# Side-chain replacements in a minibinder against a eukaryotic thioredoxin-like protein

Target, a thioredoxin-like protein: MSYMLSHLENGYQVDQAILSEEDRVVVIRFGHDWDPMCMKMDEVLYNIAEKVKNFAVIYLVDITKVPDFNKMYELYDPCTVMFFFRNKHIMIDLGTGNNNKINWTLEDKQEMIDIIETVYRGARKGREVFSYTGSTGGGLSTRMQDNEFWKSIH

Starting binder: RSRRLSEEESPEITREFLEKIRGDPEQFQAFVRSARESAERAEALGGDTGRLEAKHARAALRLASE

Predicted complex (target, then binder):
Amino acid sequence: MSYMLSHLENGYQVDQAILSEEDRVVVIRFGHDWDPMCMKMDEVLYNIAEKVKNFAVIYLVDITKVPDFNKMYELYDPCTVMFFFRNKHIMIDLGTGNNNKINWTLEDKQEMIDIIETVYRGARKGREVFSYTGSTGGGLSTRMQDNEFWKSIH
Amino acid sequence: RSRRLSEEESPEITREFLEKIRGDPEQFQAFVRSARESAERAEALGGDTGRLEAKHARAALRLASE
């Protein structure tokens, strides 16, 4: 299943994938195709990819082959899923205390769809209402606006 | 919550995955290459983290050879 999903092979490709989507959530699974936790996550991601294609795109990244993000995103778990929208890292409060990522194996396909859809709706809606960073009408730092919006809808 | 993988489940999950790709030489070779490259890179980096990652990658390679 993992090898049927798109892989990003270097840091440039990761950056370009995150930049290339104006209206869809970029979902990235960081880990290894040979890791059992990734195998379980990738099966879910593979099975939902067509169902979410209108609002999300899914990529896999090997954290040994592409170490560029490991320190920045603290990719020290076997399997990590992160979300990006319009070149911004999106935080998700799922009650785990770590809003930056999903670092456990989520086996429920519908739950993953619901999470991705929630990220999509929140990120689109929040960009239009958050205007704190030095300007009345907009212009936010990516990290600050994403954090404030996500916390406000939870 | 679906965050749980027991240590008893990990090898079985890997064997099940390998059974799915056994008949596809390209996928099987990609698995082996990825695991071998991970193990070799982790061994070269060393440290506790490198040794643990290499151990897990080498375990995947052993299961592939069954």

All structures, and all gains, losses and neutral effects described here, were computed rather than measured.

## The binder's N-terminal loop and helical core

The R3M+A57H variant was predicted to interact far more weakly than the parent sequence, here the starting binder. Binder R3, in the N-terminal loop, had rested on target W104, and binder A57, in helix 3, on target W34. The variant could not be placed reliably. Histidine may have crowded W34, but the replacements were not separated.

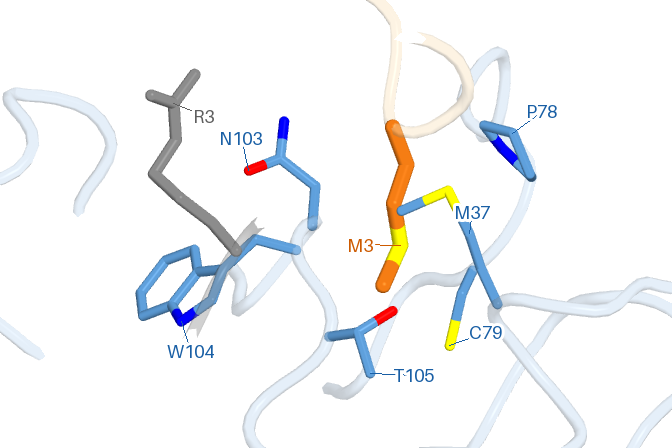
R3M overlaid on the parent pose near target M37, N103 and W104, with the old side chain gray, the new one orange and target residues blue. These views use one predicted model apiece and draw its polar contacts as dashes; the text follows the consensus of the predictions, so the two can differ.

The I13V+S34E form was expected to grip the target far less tightly. Binder I13, in helix 1, had lain against target P36, M39 and K40, while binder S34, in helix 2, grazed target W34 and D62. No dependable complex emerged. Glutamate beside the acidic D62 could have been repelled.

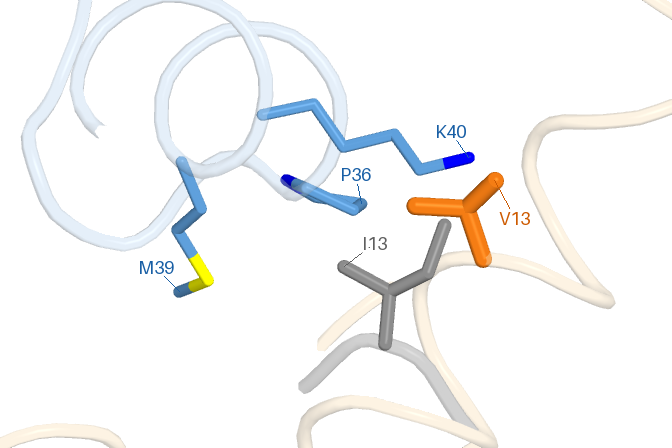
I13V beside target P36, M39 and K40.

Against the parent sequence, F17D was predicted to be far worse. The helix 1 phenylalanine had covered target M39, and with aspartate the binding mode became uncertain. A short, charged side chain is probably a poor partner for nonpolar methionine.

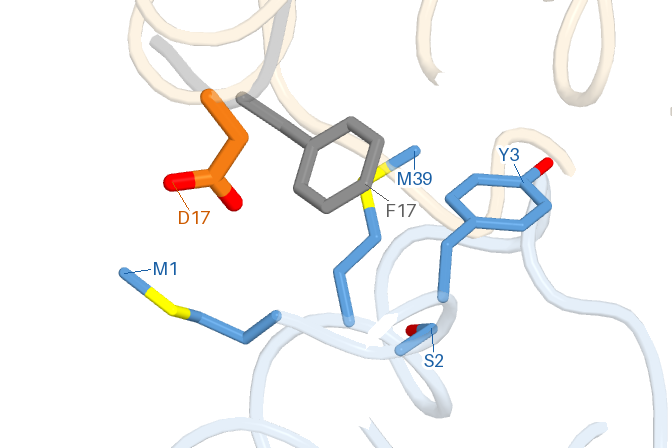
F17D overlaid on the parent pose near target M1, Y3 and M39.

## Around target W34 and T64

The modelled interaction of the E53L variant gained strength over the parent sequence. Binder E53, in helix 3, had made no lasting contact, whereas leucine settled against target H32 and W34. Nonpolar cover for these rings plausibly outweighed the loss of a hydrogen bond from binder S38 to target H32. Binder Q27 also gained a hydrogen bond to target Y3. E53L was carried forward.

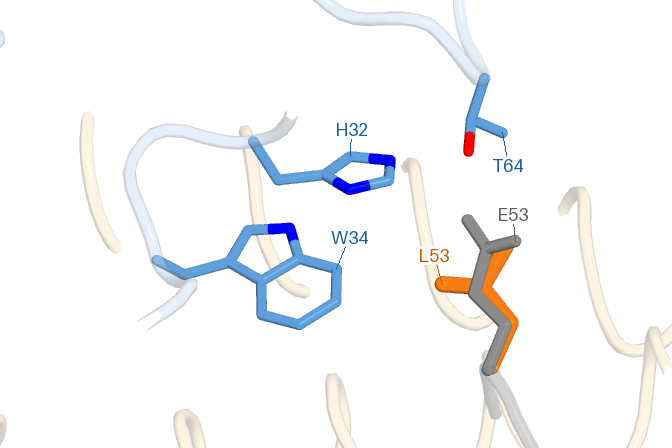
E53L beside target H32, W34 and T64.

The R41Q+T49Y form was predicted to hold the target more tightly. In helix 2, glutamine kept the arginine's contact with target T64 but left target K65, removing a positive charge from beside a lysine. In helix 3, tyrosine reached target Y76, which threonine had not engaged. Binder R4 gained a salt bridge to target D77 and binder S34 a hydrogen bond to target D62, while binder Q27 lost its bond to target Y3. Either replacement could have helped, and both entered the parent sequence.

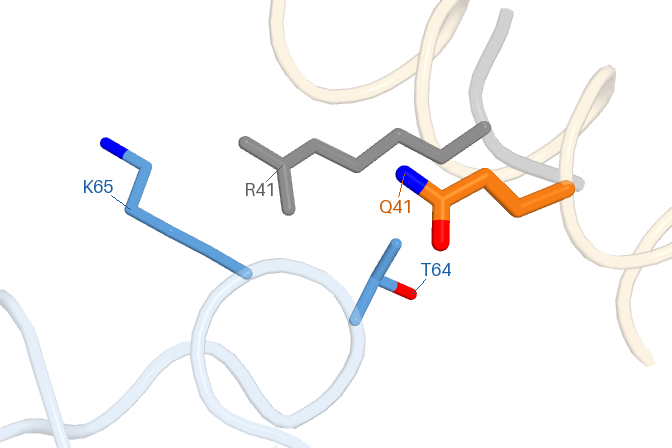
R41Q beside target T64 and K65.

## Around target P36 and M39

Relative to this parent sequence, F17L was computed to be far worse. Leucine still met target M39 and added P36, but the binder shifted. Binder S10 left target P36, and binder I13 and T14 left target M39. New polar contacts with target M1 and E43 did not compensate, suggesting that phenylalanine's shape helped seat helix 1.

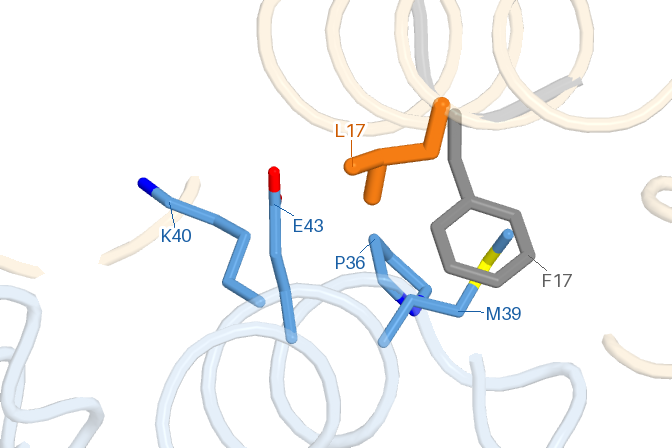
F17L near target P36, M39, K40 and E43, with the parent binder overlaid on the new pose.

The L5I+I21F+A57V variant lost much of the parent's predicted interaction strength. Binder L5 had contacted target P36 and M37, binder I21 target Y3, and binder A57 target W34. No trustworthy pose was found. Although all the replacements were nonpolar, added bulk or altered branching could have spoiled the fit at any of these sites.

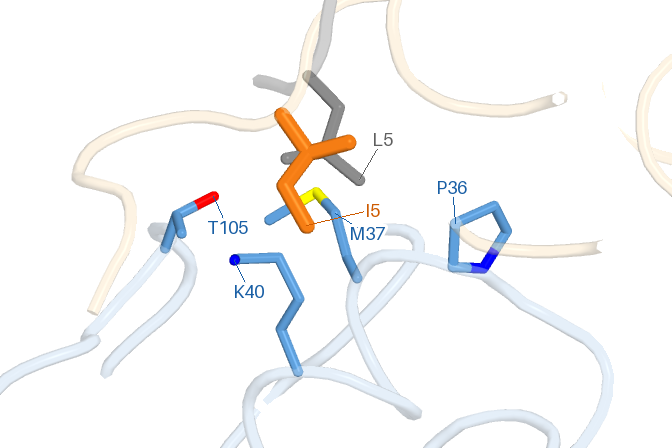
L5I overlaid on the parent pose near target P36, M37 and K40.

The F31M form was expected to grip far less tightly. In helix 2, phenylalanine had spanned target W34 and M39, but methionine retained only W34. Binder L5 also left target P36 and M37, and the bridge from binder R4 to target D77 disappeared. The broad, rigid ring apparently joined neighboring nonpolar surfaces in a way the flexible chain could not.

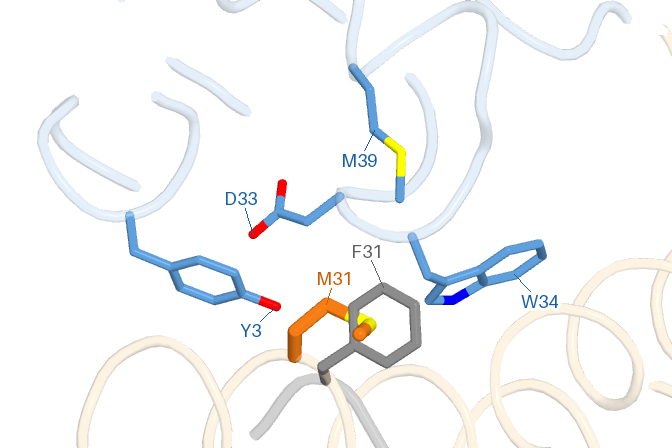
F31M beside target Y3, W34 and M39.

## The charged edges and target W34

Compared with the parent sequence, R3K was predicted to be about equivalent and was not retained. Binder R3 had only brushed target M37, W104 and T105. Lysine lay against target N103 and W104 and formed a salt bridge with D77, but binder R4 lost its own bridge to D77. One ion pair seemingly substituted for another.

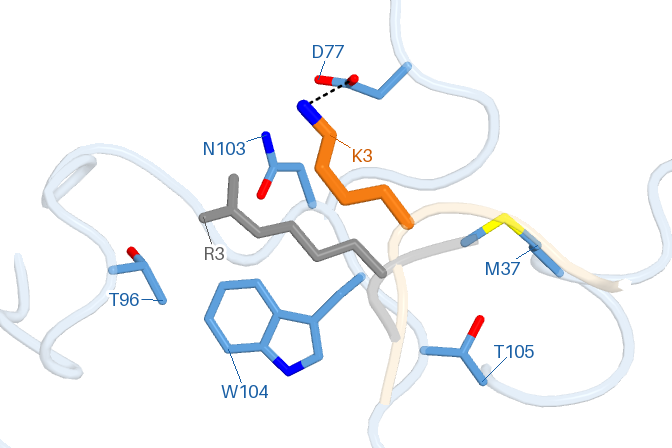
R3K beside target D77, N103 and W104.

The computed interaction of the A35W+S38Y variant was far weaker than the parent's. Both original helix 2 residues had sat against target W34, with the serine also hydrogen bonded to it. The variant had no reliable placement. Large aromatic rings probably left too little room for the target's tryptophan.

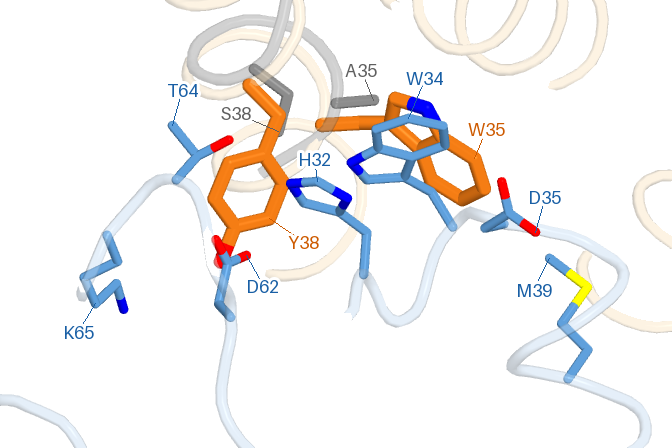
A35W and S38Y overlaid on the parent pose near target H32, W34 and D62.

The K20R form was predicted to grip about as tightly as the parent sequence. In helix 1, arginine preserved the lysine's contact with target M1 and added a salt bridge to target E43. Competition from water may have limited the value of that pair, and the replacement was not kept.

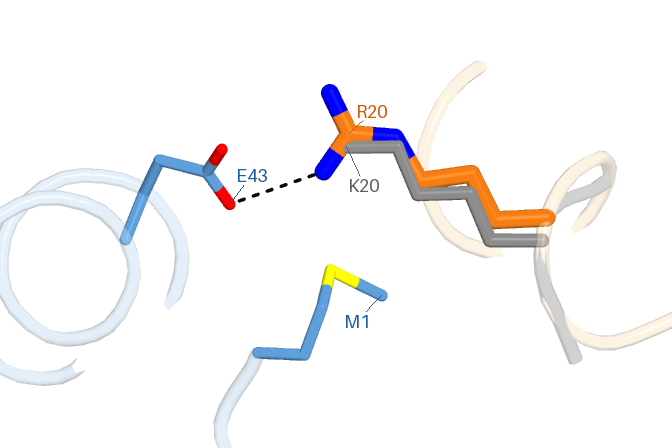
K20R beside target M1 and E43.

Against the same parent sequence, K20R+H56E was also computed to be roughly equivalent. Binder R20 again bridged to target E43, and glutamate in helix 3 touched target W34 as histidine had. The bridge from binder R4 to target D77 was lost. Binder position 56 appeared not to require a ring, but neither replacement was adopted.

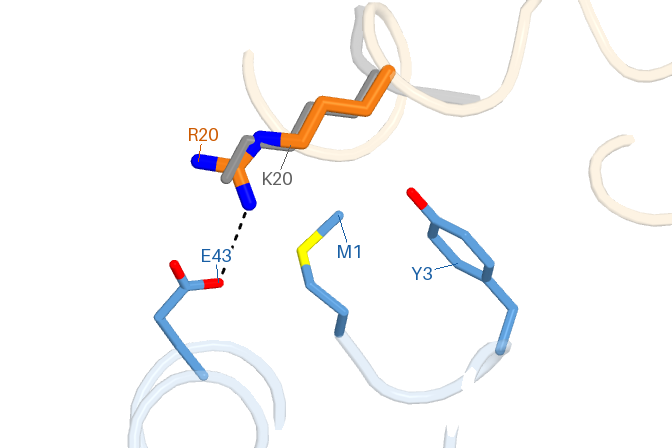
K20R beside target M1, Y3 and E43.

The S10F+K20E+A35V variant fell far below the parent sequence in predicted strength. Binder F10 extended the serine's contact from target P36 to M37, binder E20 largely withdrew from target M1, and binder V35 stayed against target W34. Binder A60 left W34, and the polar links to target D62 and D77 disappeared. Crowding by valine or a negative charge near target E43 could have contributed.

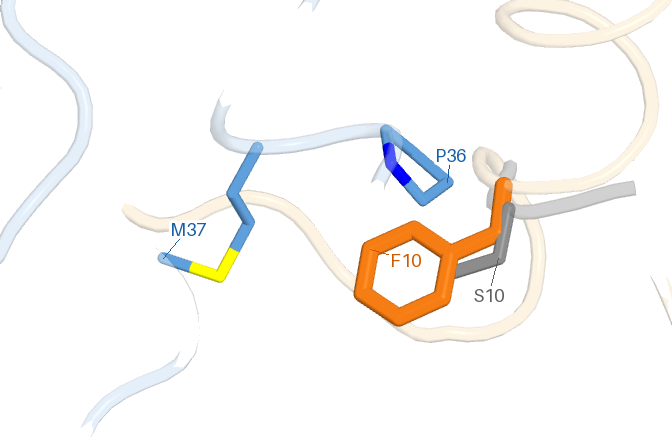
S10F beside target P36 and M37.

## Target Y3, M39 and the W104 loop

The F17W+Q41I form was expected to hold the target far less tightly. Tryptophan reached target M1 as well as M39, and isoleucine reached target K65 as well as T64. However, the binder moved, separating its I21, S34 and Y49 from target Y3, D62 and Y76, respectively. Given the shift with F17L, the larger ring was a plausible cause, though it was not tested alone.

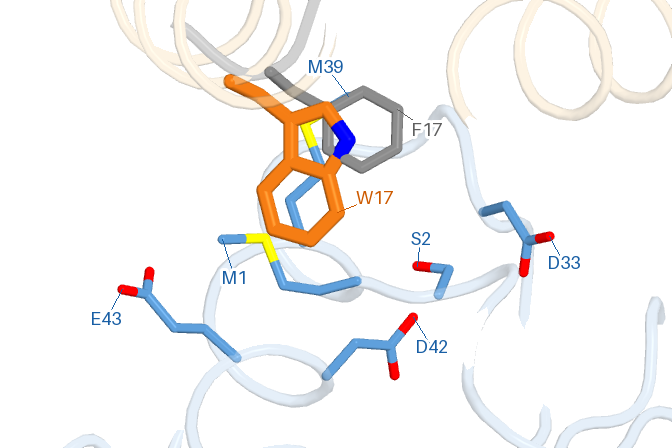
F17W beside target M1, M39 and E43.

Relative to the parent sequence, L5F+I13W+A35W was predicted to be far worse. Binder L5 and I13 had together covered target P36, M37, M39 and K40, while binder A35 adjoined target W34. No credible complex was obtained. Each replacement added a large ring at an existing contact, making crowding a likely explanation.

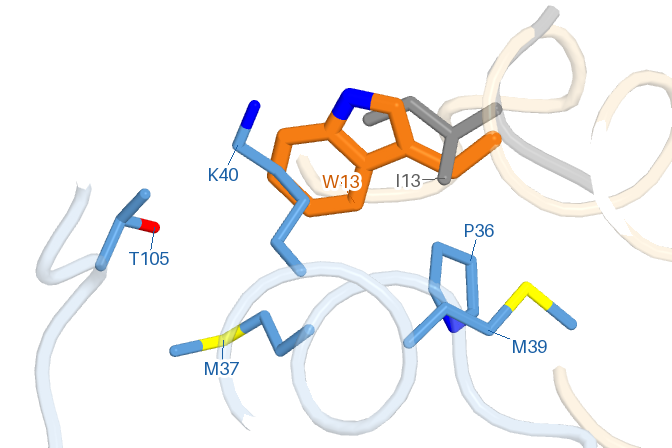
I13W overlaid on the parent pose near target P36, M39 and K40.

The modelled interaction of the E12R+I13V+Q27L variant gained strength, and it became the parent sequence. Binder position 12 had no persistent target contact before or after. Valine kept isoleucine's contacts with target P36, M39 and K40, and leucine in helix 2 offered target Y3 a less polar partner than glutamine. Binder R1 gained contact with target W104, and binder S2 formed a backbone hydrogen bond with target T105, while binder R4 left target D77 and binder S10 left target P36.

These contacts did not identify the responsible replacement. The tolerance of valine did suggest that S34E had been the liability in I13V+S34E, although the backgrounds differed.

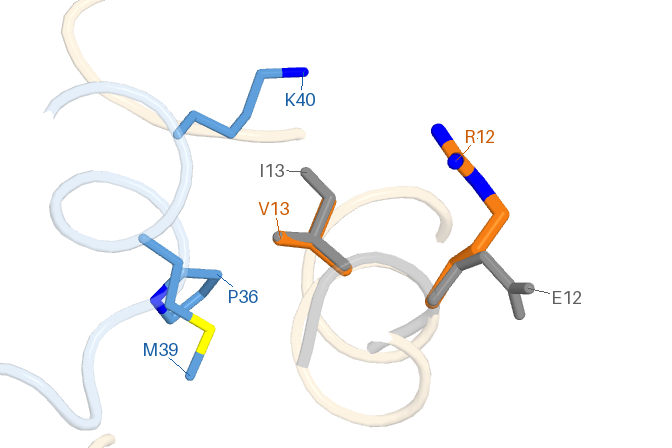
I13V and E12R with target P36, M39 and K40.

The R3Y+L5M form was predicted to grip about as tightly as this parent sequence and was not retained. Binder R3 had by then bridged to target D77 and touched N103. Tyrosine gave up the bridge but contacted target N103 and W104, while methionine preserved leucine's contacts with target P36, M37 and K40. Binder R1 lost a salt bridge to target E111. Added aromatic contact may have offset the lost ion pairs.

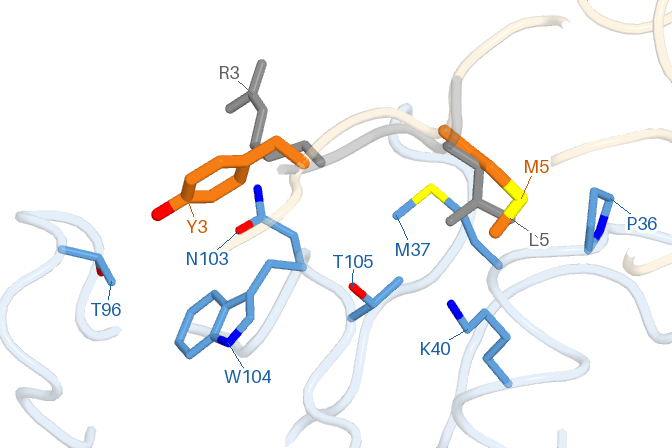
R3Y and L5M beside target P36, M37, N103 and W104.

Against the updated parent sequence, K20R was again computed to be about equivalent. Arginine kept the contact with target M1 and bridged to E43, and binder S38 regained its hydrogen bond to target H32. These polar additions brought no clear benefit, so lysine remained.

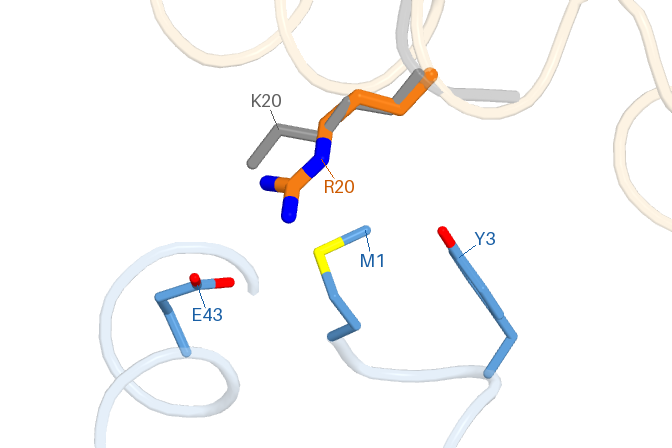
K20R beside target M1, Y3 and E43.

The predicted interaction of the L5I+F31P variant was far weaker than the parent's. Binder L5 had contacted target P36, M37 and K40, and binder F31 target W34 and M39. The variant could not be positioned with confidence. Proline removed the ring and probably distorted helix 2, although a cost from L5I could not be excluded.

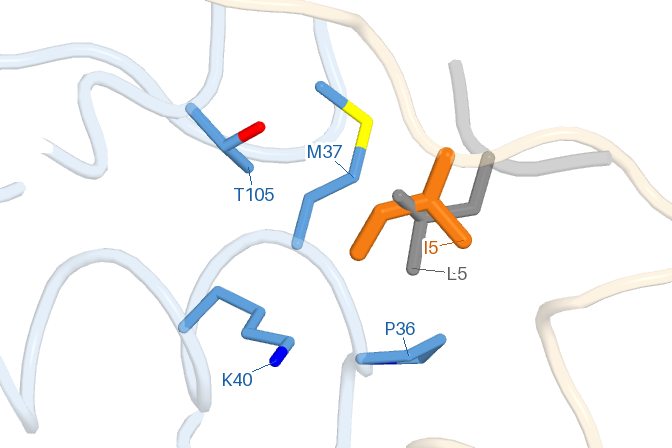
L5I near target P36, M37, K40 and T105.

## The whole interface

The best design carried E12R+I13V+Q27L+R41Q+T49Y+E53L. Its interface was modelled with confidence, and it was predicted to be far better than the starting binder.

Final binder: RSRRLSEEESPRVTREFLEKIRGDPELFQAFVRSARESAEQAEALGGDYGRLLAKHARAALRLASE

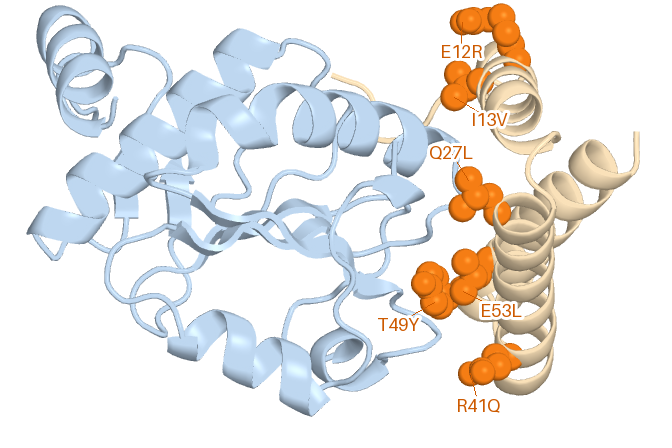
The final complex, with the target pale blue, the binder pale orange and side chains differing from the start shown as orange spheres.

The predictions favored closely fitting nonpolar cover over target W34, P36 and M39. Phenylalanine was preferred at binder positions 17 and 31, where even a single nonpolar replacement was very costly. Around target W34, they favored leucine at binder position 53, the only improvement isolated to one replacement, together with small residues at 35, 38 and 57. Along target P36 to K40, leucine or methionine suited binder position 5, and isoleucine or valine suited position 13.

At the margins, the favored combinations placed binder L27 against target Y3, binder Y49 against target Y76, binder Q41 beside target T64 and binder S34 at target D62. Binder positions 3, 20 and 56 tolerated some variation, and exchanging or adding salt bridges there brought no clear predicted gain. The predictions argued against replacing the central phenylalanines and, less certainly because the replacements came in groups, against enlarging binder residues 35, 38 and 57, introducing large rings at 5 or 13, placing proline in helix 2, or setting acidic side chains near target D62 and E43.